# Antibody substitutions against a Mytilus VWFC domain-containing protein

A loop lysine, set between a short strand and a pair of aspartates, marks this site on the VWFC domain-containing protein from Mytilus. Both chains of the starting antibody Fv reach it. The structures and binding effects described here all come from computation, and none is measured.

Target sequence: MIATVILPLNPPLSLDCVYKGRVITNGTDYVSTGDCIKCRCSKGVMNCCSIGIRITSKPDDCKVVPDGPCSQKAVLIADETKPCPGGIGAVGR

Starting Fv: VH: EVQLQQSGAELVRPGALVKLSCKASGFTITSRFMHWVKQRPEQGLEWIGRILPSIDLIIYDPKFQGKASITADTSSNTAYLQLSSLTSEDTAVYYCARRGSPSGPLGLGYWGQGTSVTVSS VL: DIQMTQSPASLSVSVGETVTITCRASENINYNLAWYQQKQGKSPQLLVYAADILADGVPSRFSGSGSGTQYSLKINSLQSEDFGNYYCQHYDDDTPWTFGGGTKLEIK

Computed backbone of the complex, before any changes:
């Protein structure tokens, strides 16, 4: 997980944060599924980490499918309603 | 040791049919995709297709539909590539390949030595 | 079908230099990209998979990066044994796999 600090162009008079035109209340979390990040606003400073996982290894009888907008999971090719039983490698996005 | 041993070079005439083999050792092909890749002289790599023998799932690149037929024989632990109606465009080295480890890298980590097919009149 | 546009087609550089080879996919391939090295007369060898993970035994001077439609292979401090052809490749569980056109790397 790589953390990124987002600083406002002009610090607000309040301790809130601004991200892509949104006001984020001081002391609260913000999640963007479009950018796949989770941030915490602390005294005008946004501290962000990427969210989600991607599959990097799996058995051949499994396939990778989306698991929400920011993640992946592995399922059986023969029956996609069933999770891959094992042998899965994954990393943070 | 994982090894993929391919059949020997082929010299064939246009219109003929050739069947290439890829014998696996160090693993069983039953639950593994066996891939085939073409490389024409002085040219790049082209993916032909793959087979998962356990469920007889075969996927081809559309360019090879009707040209290539991929099969496998799990009792001999061997995958096959059959090429039909051969033309000069089929002159190439043909590789079989498999992913790195059973649950490992998603790219092709093990390759056969290649089989040269020459189509000449 | 996904098209992979690899550049440059050829490159002549000196030992010790840094090289970057790029691949552009016709649509988002979500890190489903591998890089291969092929030396003359030999089978291809996997260098990178999942866009940025080095295969076992690959020297750390190789690195992969990218996301979406843009991906790169970087070779730092080029060695004489690094000459040859390099290919990117999109892989997918449901659709045909596609190689880039290749890059011939020549040592000056």
């Amino acid at each position: 997980m790589i953390a990124t600090v987002i600083l406002p162009l002009n610090p607000p008079l309040s301790l809130d944060c601004v991200y892509k035109g949104r006001v984020i209340t001081n002391g609260t979390d913000y999640v963007s599924t479009g950018d796949c990040i989770k941030c915490r606003c602390s005294k005008g400073v946004m501290n962000c980490c990427s969210i989600g996982i991607r599959i990097t290894s799996k058995p051949d009888d499994c396939k990778v499918v989306p698991d929400g907008p920011c993640s992946q999971k592995a399922v059986l090719i023969a029956d996609e309603t069933k999770p891959c039983p094992g042998g899965i490698g994954a990393v943070g996005r | 040791e994982v090894q993929l041993q391919q059949s020997g070079a082929e010299l064939v005439r246009p219109g003929a049919l050739v069947k290439l083999s890829c014998k696996a050792s160090g693993f069983t092909i039953t639950s593994r995709f066996m891939h085939w890749v073409k490389q024409r002289p002085e040219q790049g790599l082209e993916w032909i297709g793959r087979i998962l023998p356990s469920i007889d799932l075969i996927i081809y690149d559309p360019k090879f539909q009707g040209k290539a037929s991929i099969t496998a024989d799990t009792s001999s632990n061997t995958a096959y590539l059959q090429l039909s109606s051969l033309t000069s465009e089929d002159t190439a080295v043909y590789y079989c390949a498999r992913r790195g480890s059973p649950s490992g890298p998603l790219g092709l980590g093990y390759w056969g030595q290649g089989t040269s097919v020459t189509v000449s009149s | 079908d996904i098209q992979m546009t690899q550049s440059p087609a050829s490159l002549s550089v000196s030992v010790g230099e840094t090289v970057t080879i790029t691949c552009r996919a016709s649509e988002n391939i979500n890190y489903n990209l591998a890089w291969y090295q092929q030396k003359q007369g030999k089978s291809p060898q996997l260098l990178v998979y999942a866009a940025d993970i080095l295969a076992d035994g690959v020297p750390s001077r190789f690195s992969g990066s990218g996301s979406g439609t843009q991906y790169s292979l970087k070779i730092n401090s080029l060695q004489s044994e690094d000459f040859g052809n390099y290919y990117c490749q999109h892989y997918d569980d449901d659709t045909p796999w596609t190689f880039g056109g290749g890059t011939k790397l020549e040592i000056k």

HC and LC denote the antibody's heavy and light chains, numbered sequentially along each chain shown. Each candidate is built from, and compared with, the parent sequence, meaning the best design up to that point.

## Candidate 1: HC R99E and LC Y31Q/D93E

For HC R99E with LC Y31Q/D93E, the predicted affinity flag is down, by a large margin. In the parent, HC R99 in CDR-H3 forms a salt bridge with target D60 and hydrogen-bonds to the backbone of target K58. LC Y31 in CDR-L1 rests against target R54. LC D93 in CDR-L3 pairs with target K58, lies against K63 and hydrogen-bonds to the V64 backbone.

The candidate has no reliable modelled pose, so its contacts are unknown. A glutamate facing target D60 would plausibly turn attraction into repulsion, but the substitutions cannot be separated. The parent stays.

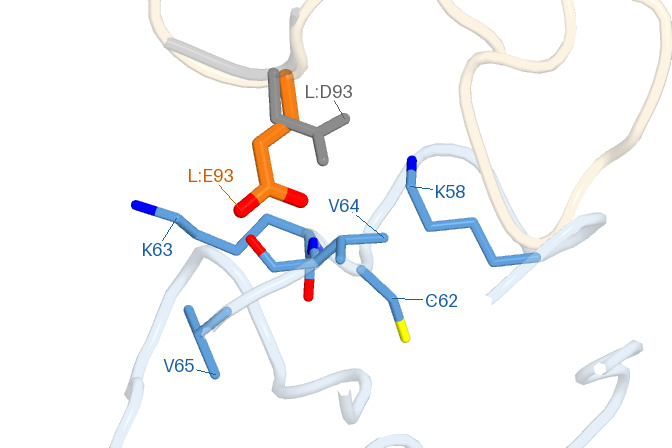
LC D93E, laid onto the parent's pose near target K58, K63 and V64, with the old side chain gray, the new one orange and target residues blue. These views use one predicted model apiece and draw its polar contacts as dashes; the text counts only contacts that most of the models share.

## Candidate 2: HC F33A and LC D93Y

Benchmarked against the parent sequence, HC F33A with LC D93Y ranks lower for predicted binding. In CDR-H1, alanine keeps the backbone hydrogen bond and contact that HC F33 makes with target D60, but no longer reaches target I77. LC Y93 lies against target K58, K63 and V64 without the aspartate's salt bridge or hydrogen bond.

New contacts from HC L52 to target D60 and from LC N30 to target Q72 apparently do not compensate. Removing an acid from beside lysines is a likely cost, though the lost phenyl ring may contribute. Neither substitution is kept.

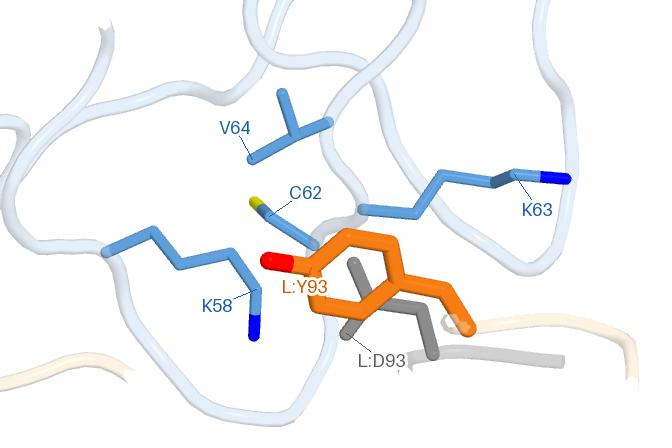
LC D93Y beside target K58, K63 and V64.

## Candidate 3: LC N30D

The thing to know about LC N30D is that it strengthens the predicted interaction. The CDR-L1 asparagine only grazes target Q72, whereas aspartate hydrogen-bonds to it and forms a salt bridge with target R93. The two side chains are nearly the same size, so the gain probably comes from placing a negative charge near the arginine. This candidate becomes the parent.

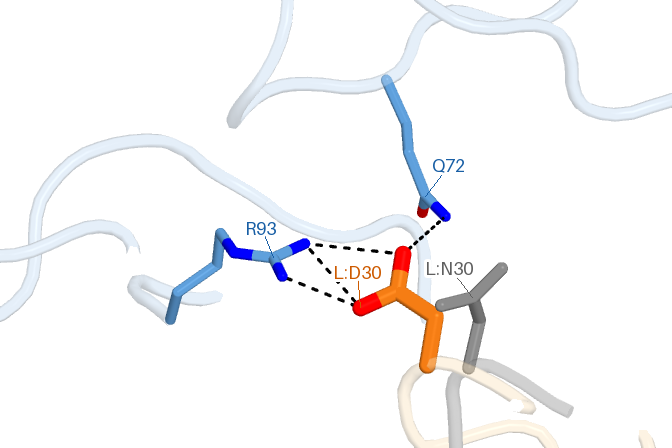
LC N30D with target Q72 and R93.

## Candidate 4: HC S103D

Built from the new parent, HC S103D is predicted to bind about as well, neither stronger nor weaker. Both residues at this CDR-H3 position touch target G87, but aspartate loses the backbone hydrogen bond to target S57. A salt bridge between HC R32 and target D60 also disappears. The contacts do not explain why these losses cost so little, and the new acid finds no charged partner. The parent is unchanged.

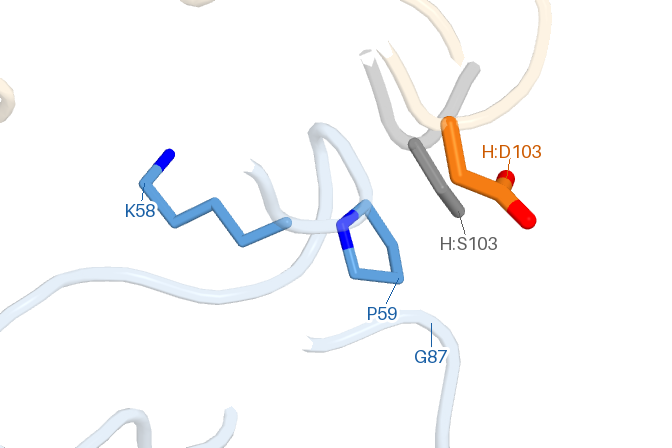
HC S103D near target K58, P59 and G87.

## Candidate 5: HC R99K/S103T

HC R99K/S103T is flagged down for predicted affinity. HC K99 retains the salt bridge with target D60 and the hydrogen bond to the target K58 backbone, still close to that lysine's like charge. HC T103 retains the serine's contacts with target S57 and G87.

With the same partners before and after, the contacts leave the decline unexplained. Arginine's flat, branched tip may offer better bonding geometry than lysine's amine, or threonine may strain the loop. Both substitutions are dropped.

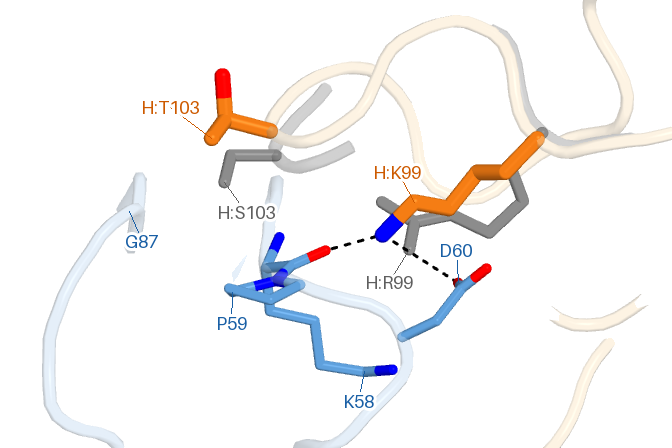
HC R99K/S103T around target K58, P59, D60 and G87.

## Candidate 6: HC P102V/S103Y

Set against the parent, HC P102V/S103Y ranks lower in predicted binding. HC P102 brushes target K58, P59 and D60, while valine brushes only the first two. HC Y103 keeps the backbone hydrogen bond to target S57 and the contact with G87, and adds contact with P59.

That added surface does not account for a decline. Proline may help hold CDR-H3 in shape, or tyrosine may be too bulky here, and this pair cannot tell which. The parent stands.

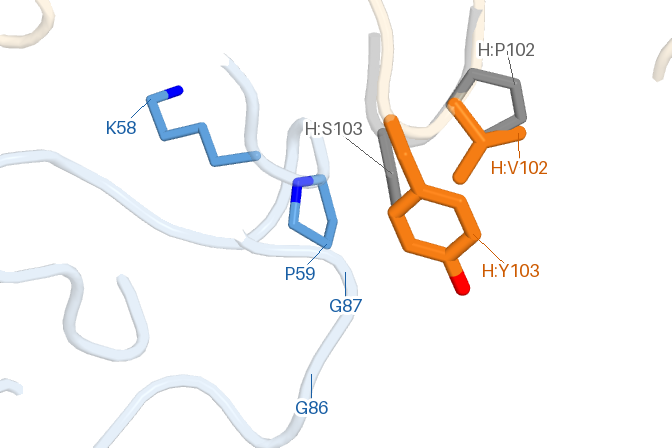
HC P102V/S103Y beside target K58, P59, G86 and G87.

## Candidate 7: HC L52I and LC I53A/D93G

The main point about HC L52I with LC I53A/D93G is that it greatly weakens the predicted interaction. In the parent, HC L52 in CDR-H2 meets target D61, LC I53 in CDR-L2 meets target T56, and LC D93 pairs with target K58.

The candidate does not settle into a trustworthy pose. Glycine removes the carboxylate, alanine shortens a hydrophobic side chain and isoleucine shifts a branch point. Any of these could contribute, and none is carried forward.

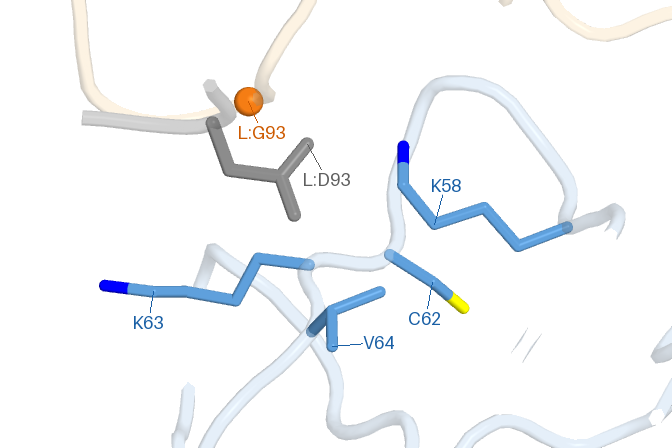
LC D93G with target K58, K63 and V64.

## Candidate 8: LC Y31R

Derived from the same parent, LC Y31R is the weaker predicted binder. Arginine still lies along target R54, as tyrosine does, but now sets one positive charge beside another. Repulsion is the likely cost, perhaps along with the loss of a ring against the target arginine. The parent keeps its tyrosine.

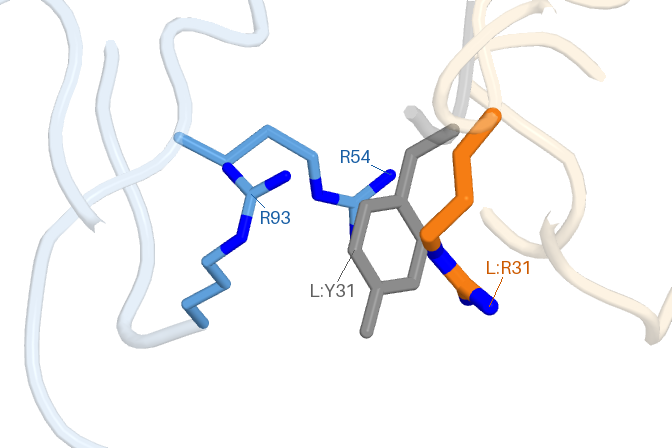
LC Y31R near target R54 and R93.

## Candidate 9: HC F33V/I55L/L106M

For HC F33V/I55L/L106M, the predicted affinity flag is up. HC V33 keeps the backbone hydrogen bond and contact with target D60 but gives up target I77. In CDR-H2, where HC I55 only skims target I77, leucine sits against both I77 and A78. In CDR-H3, HC M106 covers target T56, S57 and K58 as leucine does, and extends to target I55.

HC G104 also gains a backbone-to-backbone hydrogen bond with target K58, while HC S103 loses contact with target G87. Broader hydrophobic coverage is a reasonable explanation, though no single substitution can take the credit. All three enter the parent.

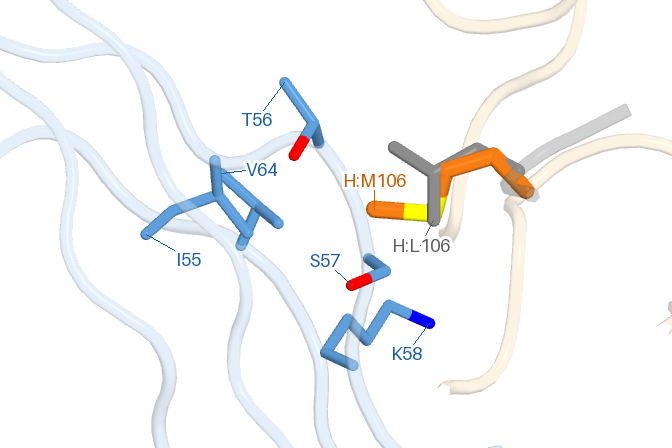
HC L106M alongside target I55, T56, S57 and K58.

## Candidate 10: LC D93F

Benchmarked against the updated parent, LC D93F ranks far lower for predicted binding. Phenylalanine touches target K58 and V64 but loses the K58 salt bridge, the V64 backbone hydrogen bond and the contact with K63. The disturbance reaches the other chain: HC L55 loses target A78, HC M106 loses target T56, and HC G104 loses its bond to target K58.

This substitution isolates the position, and it suggests that a ring cannot replace a compact acid among these lysines. The earlier candidates with tyrosine, glycine or glutamate here fit that reading, although each carries other changes. LC D93 stays.

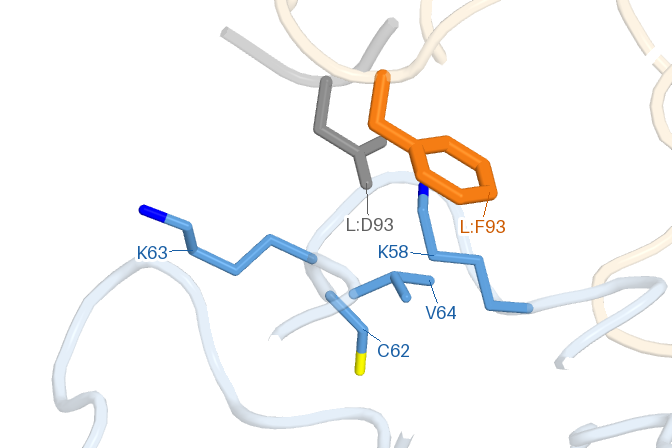
LC D93F beside target K58, K63 and V64.

## Candidate 11: HC S103P

What matters about HC S103P is that it leaves the predicted interaction about where it is. Proline, which has no backbone NH, makes only glancing contact with target S57 and G87. The serine's backbone hydrogen bond to target S57 is lost, as is the bond from HC G104 to target K58. As with HC S103D, the S57 bond appears dispensable. The parent is retained.

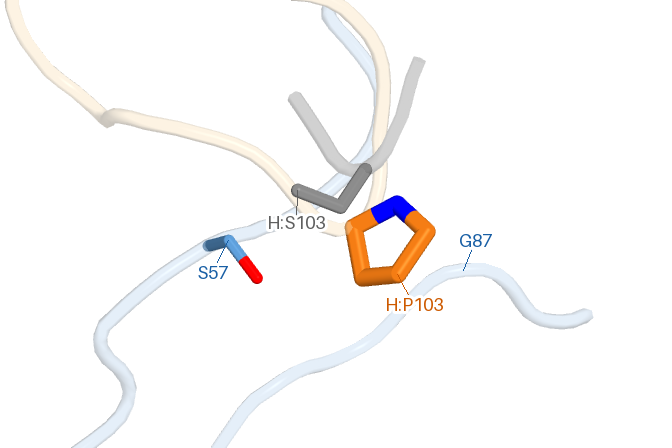
HC S103P with target S57 and G87.

## Candidate 12: HC V33G and LC A50L

Made from the parent, HC V33G with LC A50L is expected to be the weaker binder. HC G33 keeps the backbone hydrogen bond to target D60 but has no side chain to rest against it. In CDR-L2, LC L50 still touches target T56 but lacks the alanine's backbone hydrogen bond to target R54.

HC L52 picks up target D60, while HC L55 loses target A78, and hydrogen bonds go from HC G104 to target K58 and from LC D30 to target Q72. A gap at one position and crowding at the other could each shift the fit. Neither is kept.

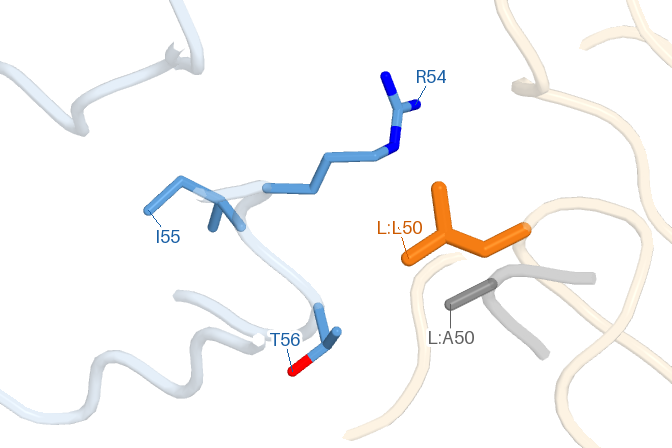
LC A50L next to target R54, I55 and T56.

## Candidate 13: HC P105I and LC Y31H

HC P105I with LC Y31H is flagged up for predicted affinity. In CDR-H3, isoleucine lightly touches target T56 as well as S57, the proline's only partner. LC H31 lies against target R54 just as tyrosine does, offering a smaller ring that is usually neutral. LC D30 loses its hydrogen bond to target Q72.

These contacts do not explain the gain, and either substitution could be responsible. Both pass into the parent.

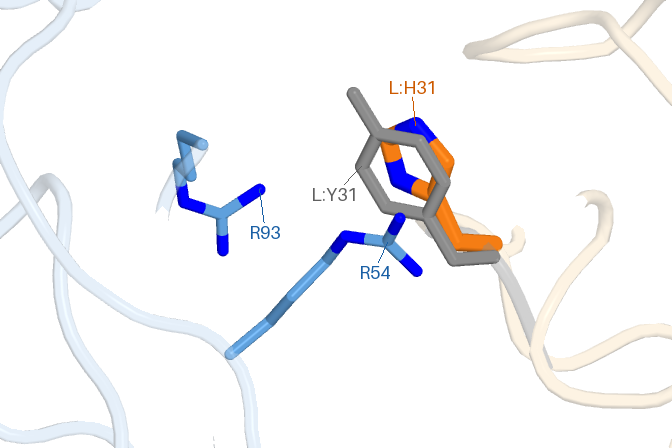
LC Y31H near target R54 and R93.

## Candidate 14: HC G104R/I105Q and LC H31R

Compared with this parent, HC G104R/I105Q with LC H31R ranks far lower for predicted binding. HC R104 trades the glycine's backbone bond to target K58 for contact with K58, P59 and G87, including a hydrogen bond to the G87 backbone. HC Q105 only skims target S57, and LC R31 again places a like charge beside target R54.

LC D30 regains its bond to target Q72, but HC R99 loses close packing with target D60 and LC Y49 loses target T56. Added positive charge on a basic surface probably hurts, consistent with candidate 8, though the share of each substitution is unknown. The parent stays.

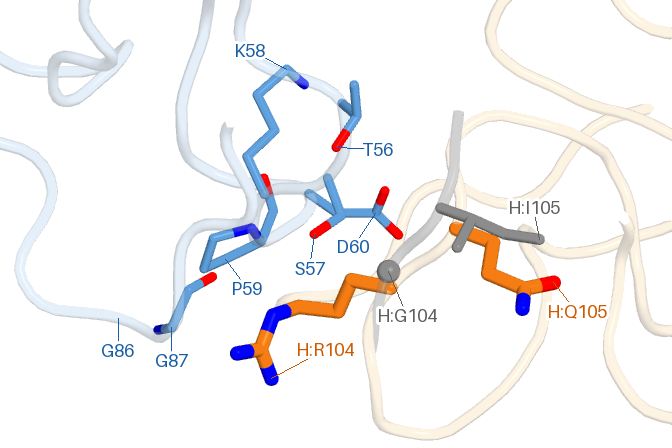
HC G104R/I105Q along target T56 through D60, with G86 and G87.

## Candidate 15: HC R99S/I105P

The thing to note about HC R99S/I105P is that it sharply weakens the predicted interaction. HC S99 hydrogen-bonds to target D60, but the salt bridge and the bond to the target K58 backbone are gone. The restored HC P105 makes no lasting target contact. HC L52 also loses target D61, HC G104 its bond to target K58, and HC M106 target I55.

Serine probably lacks the charge and reach to hold this target loop, although the returning proline may add to the cost. Both are discarded.

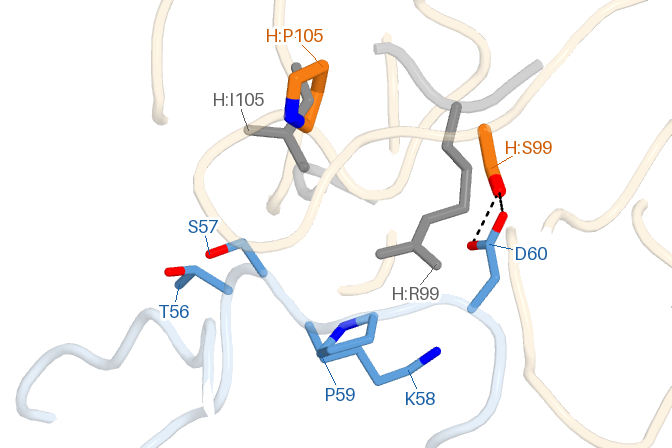
HC R99S/I105P near target T56, S57, K58, P59 and D60.

## Candidate 16: HC S31K and LC D30N/D52S

Built on the parent, HC S31K with LC D30N/D52S is the weaker binder in the prediction. In CDR-H1, lysine remains at the fringe of target D60 and D61, like serine, and forms no salt bridge. LC N30 loses the salt bridge to target R93, and LC S52 in CDR-L2 loses the one to target R54. Both keep only faint contact.

Neutralizing these acids is the likely cost, in agreement with candidate 3, although LC D52S is never tested alone. The parent is unchanged.

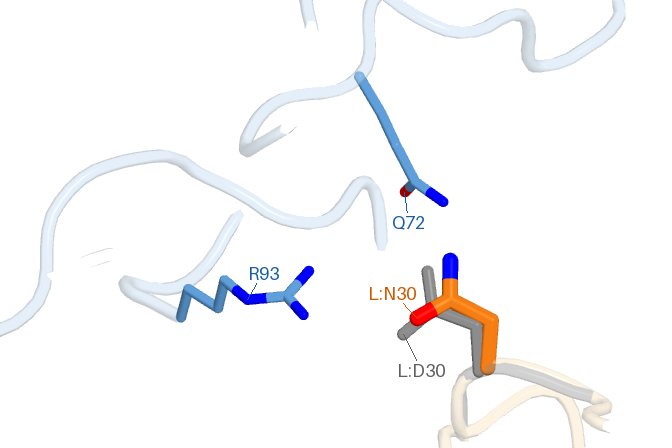
LC D30N with target Q72 and R93.

## The final sequence

Candidate 13 is the best design overall, carrying HC F33V/I55L/P105I/L106M and LC N30D/Y31H. Its predicted binding is far better than that of the starting Fv, and its interface is modelled with confidence.

Final Fv: VH: EVQLQQSGAELVRPGALVKLSCKASGFTITSRVMHWVKQRPEQGLEWIGRILPSLDLIIYDPKFQGKASITADTSSNTAYLQLSSLTSEDTAVYYCARRGSPSGIMGLGYWGQGTSVTVSS VL: DIQMTQSPASLSVSVGETVTITCRASENIDHNLAWYQQKQGKSPQLLVYAADILADGVPSRFSGSGSGTQYSLKINSLQSEDFGNYYCQHYDDDTPWTFGGGTKLEIK

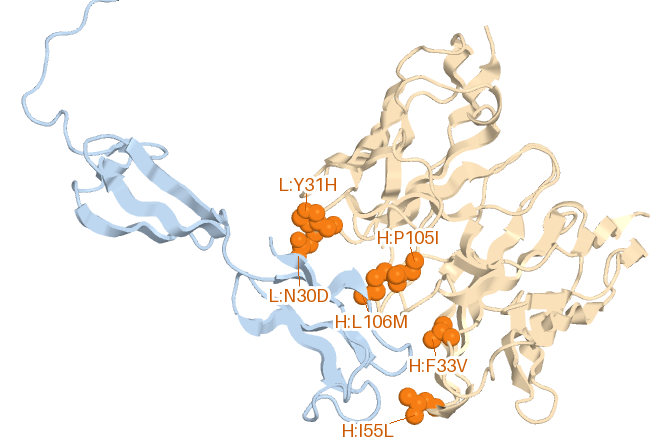
The whole final complex, with the target pale blue, the binder pale orange and side chains that differ from the start as orange spheres.

## What this target wants from a binder

The predictions favor light-chain acids facing the target's basic residues. LC D93 opposite target K58 and LC D30 opposite target R93 have the clearest support, each from a single substitution. LC D52 pairs with target R54, and LC D94, never varied, pairs with target K63. At the acidic target D60, the preference is for HC R99: every candidate replacing it is predicted to bind less well, though always with other changes present.

Around these charges, the models favor hydrophobic contact from HC M106 along target I55 through K58, HC L55 at target I77 and A78, and HC V33 and L52 at target D60 and D61. The best design also has HC I105, a ring at LC H31 against target R54, LC Y49 and I53 against target T56, and small residues at LC A50 and HC G104 that make backbone hydrogen bonds. Evidence for these comes from grouped substitutions or the modelled pose alone. HC S103 accepts aspartate or proline with little predicted change.

The predictions argue against arginine beside target R54, a ring in place of LC D93, neutralizing the light-chain acids, and removing or reversing the charge at HC R99.